The starting design is a 71-residue helical minibinder set against an ADP-ribosylating transferase, possibly a single domain of that enzyme.

Target sequence: MVKDWIPISHDNYKQVQGPFYHGTKANLAIGDLLTTGFISHFEDGRILKHIYFSALMEPAVWGAELAMSLSGLEGRGYIYIVEPTGPFEDDPNLTNKRFPGNPTQSYRTCEPLRIVGVVEDWEGHPVELIRGMLDSLEDLKRRGLHVIED

Starting binder sequence: EDELFRRLFEGMKEAVKEGDKFAVYFFLSAFMREYKDKKGQYRDQLERLIEFAEENDFDTDAIKAYIRKQQ

Predicted starting complex, target first:
């Protein structure tokens, strides 16, 4: 009876209701369009074809804090309220085969996200938890290269 | 039954079985943010999660410290 969860895809994405959030190191303005490649085309390595966002705030908080920490930047980053401009789907790295039901309501899209608001008053994570998260990423690298499905 | 809680809690248990600290912290912190106004309602379930993690040789020191700090 609890097997009736249906993954979000380009065929059914419109049923998902906001608000939606995106966490980033980039300082953006309301009205801006966040496009694919914006975050990664000035950093070494892979150019991402998707932009990631969520209907829960927590993934955006981690997105902002980890982006700042991994870039060696001071501060906690930024959380924006966003509107997708085209089709989107479940984030396969956090849902689908590993964690059915998309517990954090995490999504990705190939189309721009429109910045429609700023979350100003948000509580970040304790530094000990952020370090634990960073250590977990390093441990994954030691056991094998951590590669996201983009 | 609260479907969001069920999905987060099952996600946390699956992550513990896989030894995936990233996913455990990710789902636990999502639960703590979304349910911060419902203090005490899930205390027994969180205690059982900690017991489950210890039974699966998962290091719970950071989890316990985080939960305590949120009280």
């Amino acid at each position: 009876m609890v097997k009736d969860w249906i993954p979000i895809s380009h065929d059914n994405y419109k049923q998902v209701q906001g608000p939606f959030y995106h966490g980033t190191k980039a300082n953006l303005a309301i009205g801006d369009l966040l496009t694919t490649g914006f975050i990664s085309h000035f950093e070494d390595g892979r150019i991402l074809k998707h932009i990631y966002f969520s209907a829960l705030m927590e993934p955006a908080v981690w997105g902002a804090e980890l982006a700042m920490s991994l870039s060696g930047l001071e501060g906690r980053g930024y959380i924006y309220i966003v509107e997708p401009t085209g089709p989107f789907e479940d984030d396969p790295n956090l849902t689908n085969k590993r964690f059915p039901g998309n517990p954090t309501q995490s999504y990705r899209t190939c189309e721009p996200l429109r910045i429609v608001g700023v979350v100003e008053d948000w509580e970040g994570h304790p530094v000990e938890l952020i370090r634990g998260m960073l250590d977990s990423l390093e441990d994954l690298k030691r056991r094998g290269l951590h590669v996201i499905e983009d | 039954e609260d479907e969001l809680f069920r999905r987060l809690f099952e996600g946390m248990k699956e992550a513990v079985k896989e030894g995936d600290k990233f996913a455990v912290y990710f789902f636990l912190s999502a639960f703590m943010r979304e349910y911060k106004d419902k203090k005490g309602q899930y205390r027994d379930q969180l205690e059982r999660l900690i017991e489950f993690a210890e039974e699966n040789d998962f290091d719970t020191d950071a989890i316990k410290a985080y939960i305590r700090k949120q009280q």

All structures and outcomes here are computed predictions, with no measured affinity behind them.

The binder's helix 2 lies across target helix residues E58, P59, W62 and M133. Helix 1 runs beside the target loop from R98 to P103, and helix 4 reaches target P126, E128 and L129. Mutations are always in the binder, and each trial is compared with the current lead, the best design so far.

## Trial 1

Q: Binder R7 touches target G101 and P103, and S29 hydrogen-bonds to target E58 and W62. What do R7->Q and S29->T do?

A: The modelled interface improves, and both mutations carry forward. Q7 shifts its backbone hydrogen bond from target G101 to N102. T29 keeps both bonds and also touches target H125. Threonine may help by adding a methyl while retaining the hydroxyl, though neither mutation is tested alone.

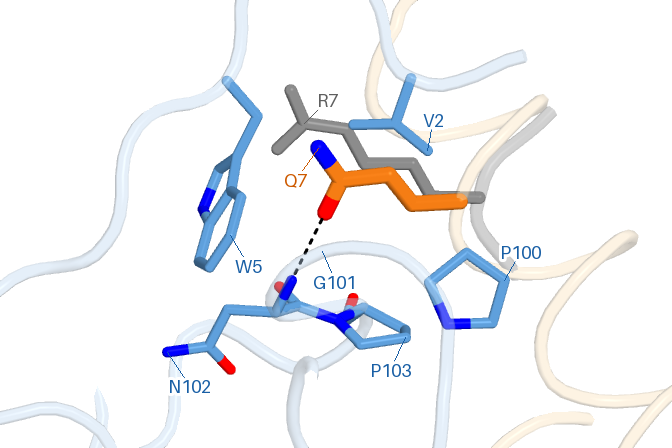
R7->Q beside target G101, N102 and P103, with the old side chain gray, the new one orange and target residues blue. Throughout, dashed lines are the polar contacts of just the one model drawn; the discussion ignores those that don't recur across predictions.

## Trial 2

Q: Binder D20 forms a salt bridge with target R98, A23 touches target F99, and A30 meets target E58. What follows from D20->N, A23->K and A30->T?

A: Together they improve the modelled interface and join the current lead. N20 rests on target L140, K23 bonds to the backbone of target N93, and T30 adds target T104. These contacts may outweigh the lost salt bridge and K23's closeness to the like charge of target R98.

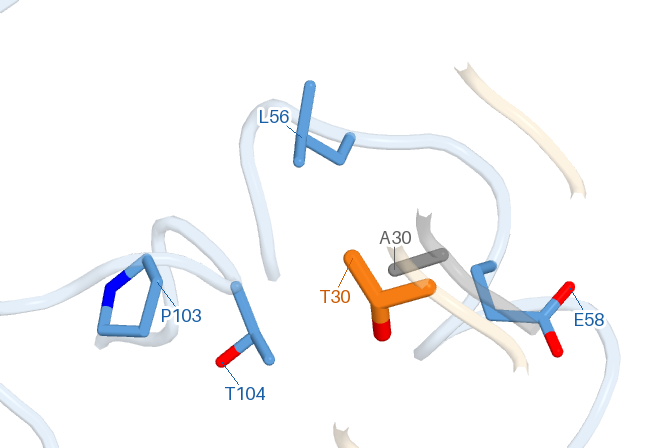
A30->T near target E58 and T104.

## Trial 3

Q: Binder Q7 bonds to the backbone of target N102, and N20 touches target L140. What if Q7->R and N20->D restore the starting residues?

A: The modelled interface is essentially unchanged, so the current lead stays. R7 bonds to the backbone of target P100, while D20 remains on L140 without regaining its salt bridge. The earlier gains therefore probably owe more to binder positions 23, 29 and 30.

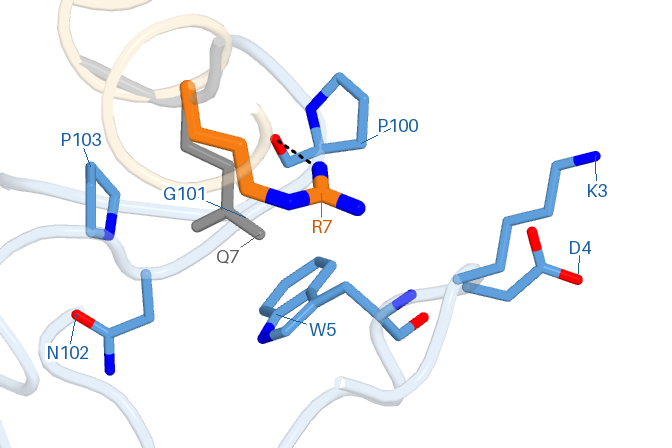
Q7->R beside target W5 and the loop from P100 to P103.

## Trial 4

Q: Binder R6 grazes target V2, and Y25 lies against target M133. How do R6->N and Y25->F fare?

A: They make no real difference to the modelled interface and are set aside. N6 has no lasting contact, and F25 only brushes target M133. Neither the arginine's charge nor the tyrosine's hydroxyl seems essential here.

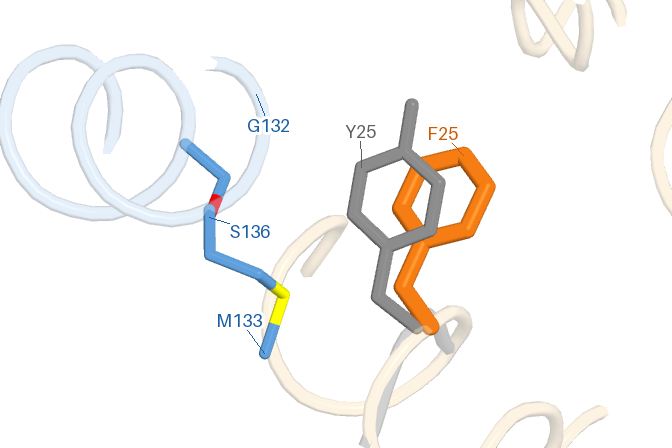
Y25->F near target G132, M133 and S136.

## Trial 5

Q: Binder T29 bonds to target E58 and W62, and T30 touches target E58 and T104. R33 pairs with target E58 and bonds to the E123 backbone. What comes of T29->Y, T30->K and R33->T?

A: The modelled interface deteriorates sharply, and the mutations are dropped. Y29 touches more target residues but loses both hydrogen bonds, while K30 and T33 hardly reach the surface. Dismantling the polar network around target E58 is the likely cost.

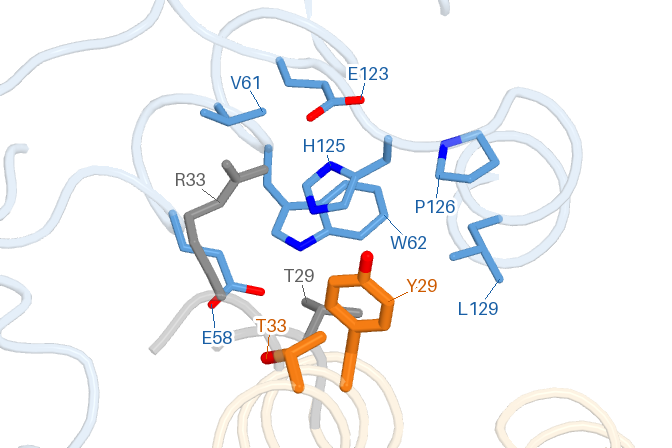
T29->Y and R33->T around target E58, W62 and E123.

## Trial 6

Q: Binder F22 sits against target L66, M133 and L137, while R33 and K36 form salt bridges with target E58 and E123, respectively. What happens with F22->L, R33->M and K36->E?

A: The modelled interface deteriorates, so the current lead holds. L22 no longer reaches target L66, M33 merely touches E58, and E36 finds no partner. Losing two positive charges opposite acidic residues probably hurts, and the smaller side chain at 22 may contribute.

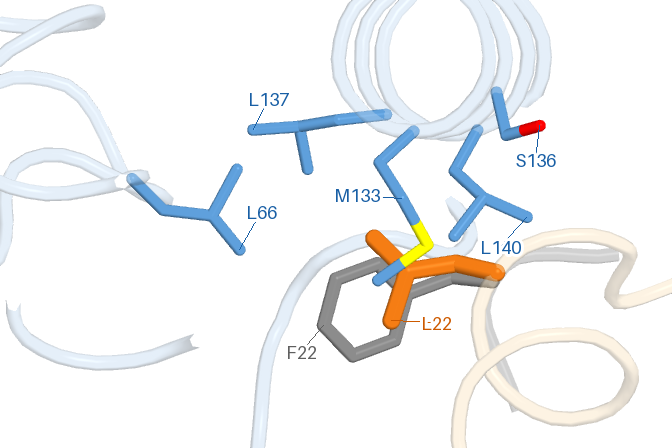
F22->L facing target L66, M133 and L137.

## Trial 7

Q: Binder F26 sits among target P59, W62, L94, T104 and M133. A62 touches target E128 and L129, and K69 now has no stable partner. What do F26->W, A62->S and K69->Q bring?

A: The modelled interface improves, and all three enter the current lead. W26 gives up target M133 but hydrogen-bonds to T104, as an indole NH can and a phenyl ring cannot. Q69 bonds to target E123 and the G124 backbone, while S62 keeps alanine's contacts. The new bonds plausibly explain the shared gain.

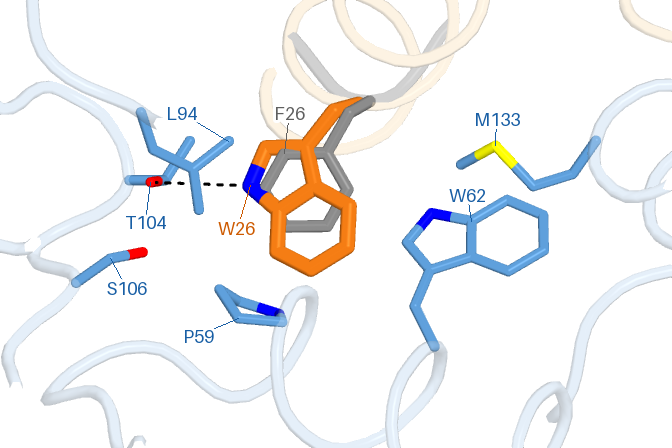
F26->W among target P59, W62, L94 and T104.

## Trial 8

Q: Binder K17 has no regular target contact, S62 touches target E128 and L129, and Y66 covers target H125, P126 and L129. What is the effect of K17->E, S62->I and Y66->R?

A: A large deterioration of the modelled interface rules this set out. I62 keeps the same neighbours, and E17 and R66 form salt bridges with target R98 and E123. However, the tyrosine's packing and binder Q69's bond to target E123 disappear. Exposed charge pairs may be poor compensation.

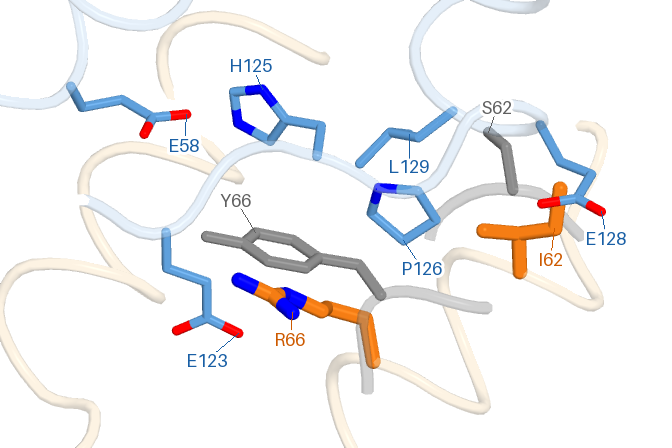
Y66->R and S62->I near target E123, H125, P126 and L129.

## Trial 9

Q: Binder W26 bonds to target T104, F27 lies on target P103 and T104, and T29 touches target L129 while bonding to E58 and W62. How do W26->F, F27->L and T29->S compare?

A: With these the modelled interface deteriorates, and none is kept. F26 lacks the bond to target T104, L27 makes only glancing contact, and S29 keeps its bonds but loses target L129. Three smaller side chains probably leave the centre less well filled.

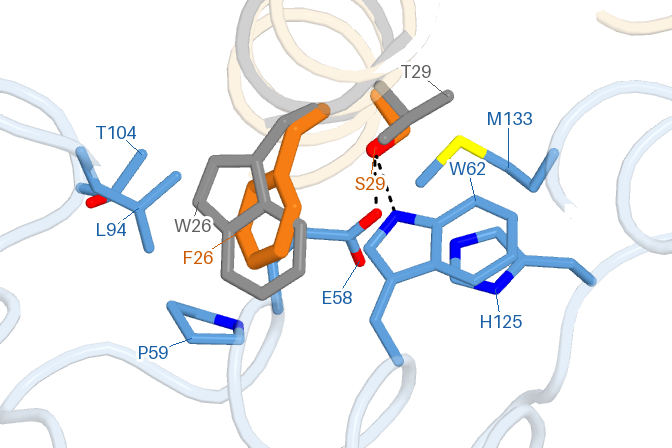
W26->F and T29->S near target E58, W62 and T104.

## Trial 10

Q: Binder E34 rests on target L56, and Y66 on target H125, P126 and L129. Where do E34->K and Y66->R lead?

A: The modelled interface deteriorates severely, leaving the current lead in place. K34 scarcely touches target L56. R66 keeps the tyrosine's neighbours, pairs with target E58 and bonds to H125, so the contacts do not explain a fall this large. Both variants with R66 fare badly, which casts suspicion on it without isolating it.

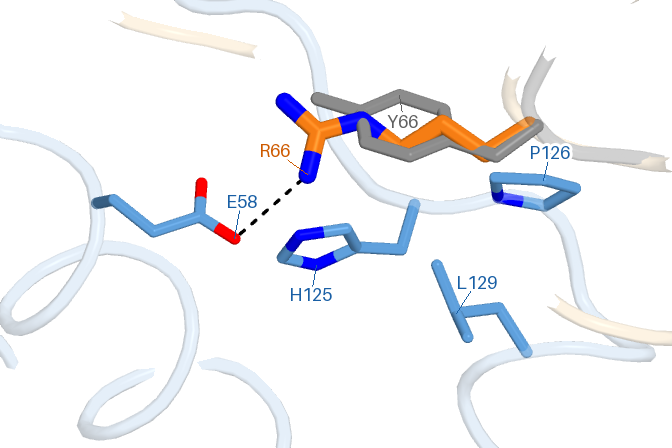
Y66->R beside target E58, H125, P126 and L129.

## Trial 11

Q: Binder L8 touches target P103, G11 barely meets target F99, and R33 engages target M57, E58 and E123. What results from L8->F, G11->M and R33->H?

A: The result is a deterioration of the modelled interface, and the set is discarded. F8 and M11 add contacts, including target T104 and L94, but H33 only touches E58. Histidine is shorter than arginine and mostly uncharged, so the lost salt bridge and backbone bond may outweigh the extra packing.

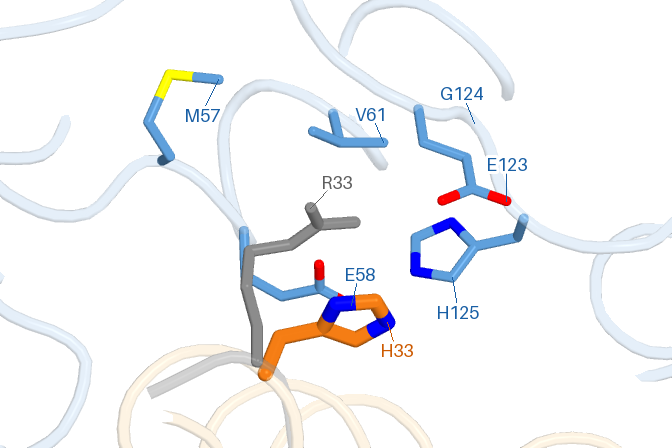
R33->H near target M57, E58 and E123.

## Trial 12

Q: Binder N20 touches target L140, E34 target L56, and S62 target E128 and L129. What about the more hydrophobic N20->W, E34->V and S62->L?

A: The modelled interface deteriorates, and the current lead remains. Each new residue keeps its predecessor's partners, so the cause is unclear. Elsewhere, binder G19 and K23 lose hydrogen bonds to target R143 and N93, suggesting that the added bulk shifts the fit.

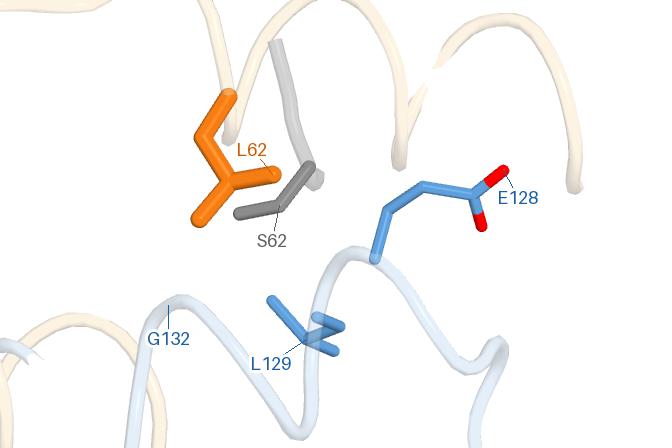
S62->L beside target E128, L129 and G132.

## Trial 13

Q: Binder W26 contacts target P59, W62, L94 and T104, F27 covers target P103 and T104, and Y66 covers target H125, P126 and L129. What do W26->E, F27->L and Y66->M do?

A: This combination is not retained, as the modelled interface deteriorates. E26 touches only target T104, L27 only P103, and M66 loses L129. Removing three rings thins the packing, and a carboxylate probably suits the largely nonpolar site around binder position 26 poorly.

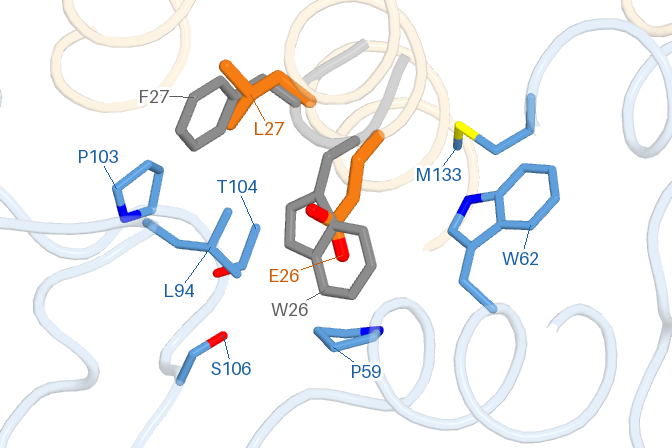
W26->E and F27->L near target W62, L94, P103 and T104.

## Trial 14

Q: Binder W26 spans target P59, W62, L94 and T104, while S62 and Y66 share target L129. How does the design respond to W26->L, S62->I and Y66->M?

A: Its modelled interface deteriorates, so the mutations go no further. L26 loses target P59, W62 and the bond to T104. I62 gains target P126, but M66 loses H125. Hydrophobic character alone seems insufficient at 26, though the helix 4 mutations may share responsibility.

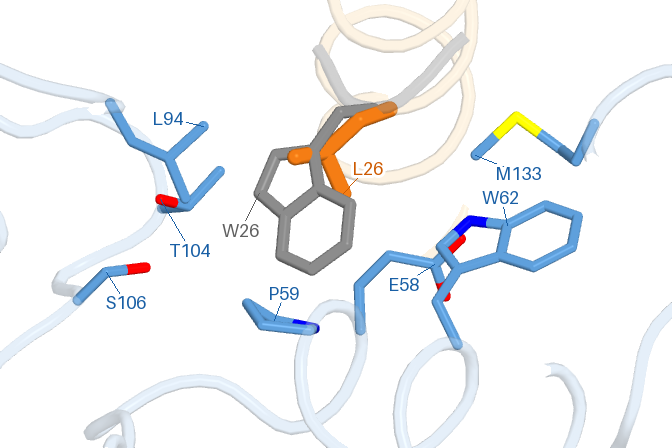
W26->L among target P59, W62, L94 and T104.

## Trial 15

Q: Binder W26 bonds to target T104, and T29 reaches target L129. What happens with W26->F and T29->S when F27 is left in place?

A: The modelled interface deteriorates, and the current lead stands. F26 regains target M133 but not the bond to T104, and S29 loses L129. The decline in trial 9 thus does not require F27->L. At least one of W26 and T29 appears to matter.

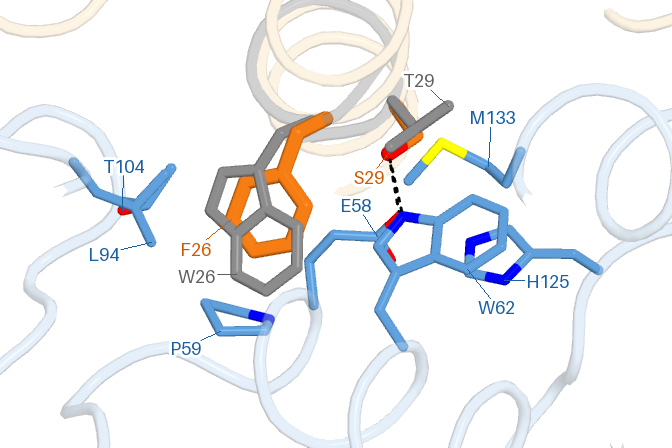
W26->F and T29->S near target W62, T104 and M133.

## Trial 16

Q: Binder L8 lies on target P103, and Q69 bonds to target E123 and the G124 backbone. What follows from L8->T and Q69->K?

A: Neither is adopted, because the modelled interface deteriorates. T8 just brushes target P103, and K69 grazes E128 with both hydrogen bonds gone. Glutamine's amide may fit this loop better than a flexible lysine, despite the acidic surroundings.

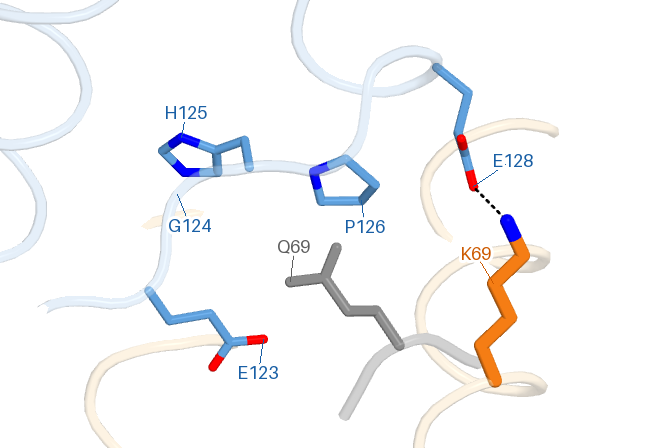
Q69->K near target E123, G124 and E128.

## Trial 17

Q: Binder L8 touches target P103, E18 lightly meets target N96, R143 and L145, and Y25 now lies along target L129, G132, M133 and S136. What do L8->F, E18->R and Y25->F produce?

A: They produce a deterioration in the modelled interface and are left behind. F8 keeps target P103, while F25 loses S136. R18 bonds through its backbone to target R143 but brings positive charge near R98. That repulsion is a plausible cause, although both variants with F8 also decline.

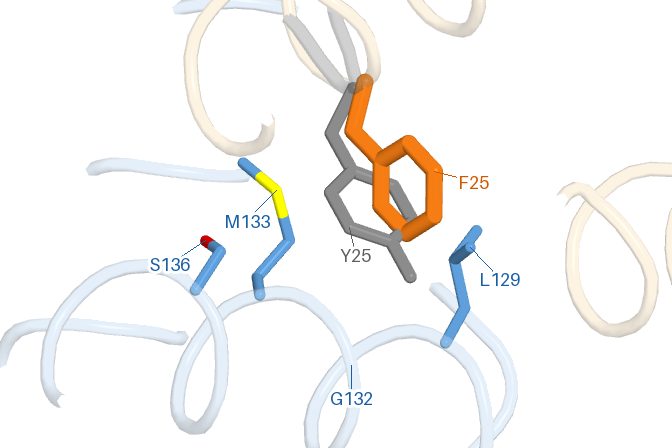
Y25->F along target L129, G132, M133 and S136.

## Trial 18

Q: Binder L8 rests on target P103, and Y25 stretches from target L129 to S136. What comes of L8->T and Y25->L?

A: The modelled interface stays about level, and the current lead is kept. T8 barely reaches target P103 and L25 touches only M133, while binder Y66 gains a bond to target E58. Both positions seem tolerant of smaller residues, which points to Q69->K as the likelier cause in trial 16.

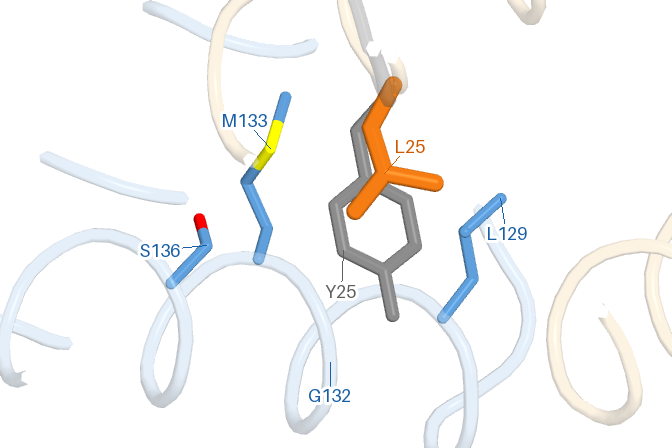
Y25->L near target L129, M133 and S136.

## The final design

The best design comes from trial 7 and carries R7->Q, D20->N, A23->K, F26->W, S29->T, A30->T, A62->S and K69->Q. Its modelled interface is confidently predicted and greatly improved over the start.

Final binder sequence: EDELFRQLFEGMKEAVKEGNKFKVYWFLTTFMREYKDKKGQYRDQLERLIEFAEENDFDTDSIKAYIRQQQ

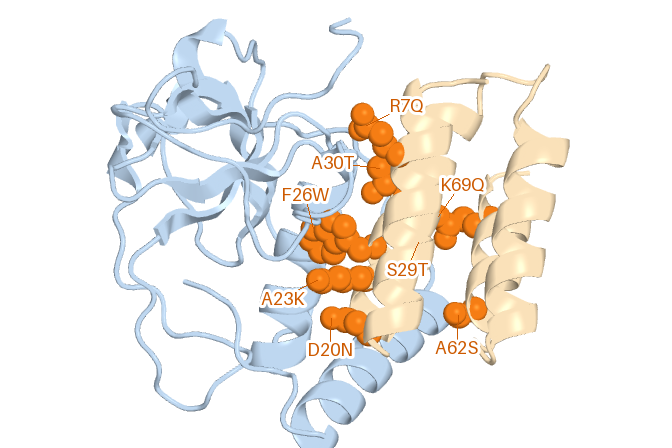
The whole final complex, with the target pale blue, the binder pale orange and side chains that differ from the start as orange spheres.

Because mutations come in groups, individual preferences are inferences. The predictions favor an aromatic centre on helix 2: W26 among target P59, W62 and L94 with a bond to T104, flanked by F22 on target L66, M133 and L137 and F27 on target P103. Around target E58 they favor a small hydroxyl side chain at 29, preferably threonine, alongside T30 and the long, positive R33. Binder K23 and K36 add links to target N93 and E123. On helix 4, they favor Y66 over target H125, P126 and L129, a small residue at 62, and Q69 bonding to target E123 and G124.

Binder positions 6, 7 and 25 appear more forgiving. The predictions disfavor replacing R33, shrinking W26, putting arginine at 66 or enlarging position 62, even when other mutations add contacts or salt bridges.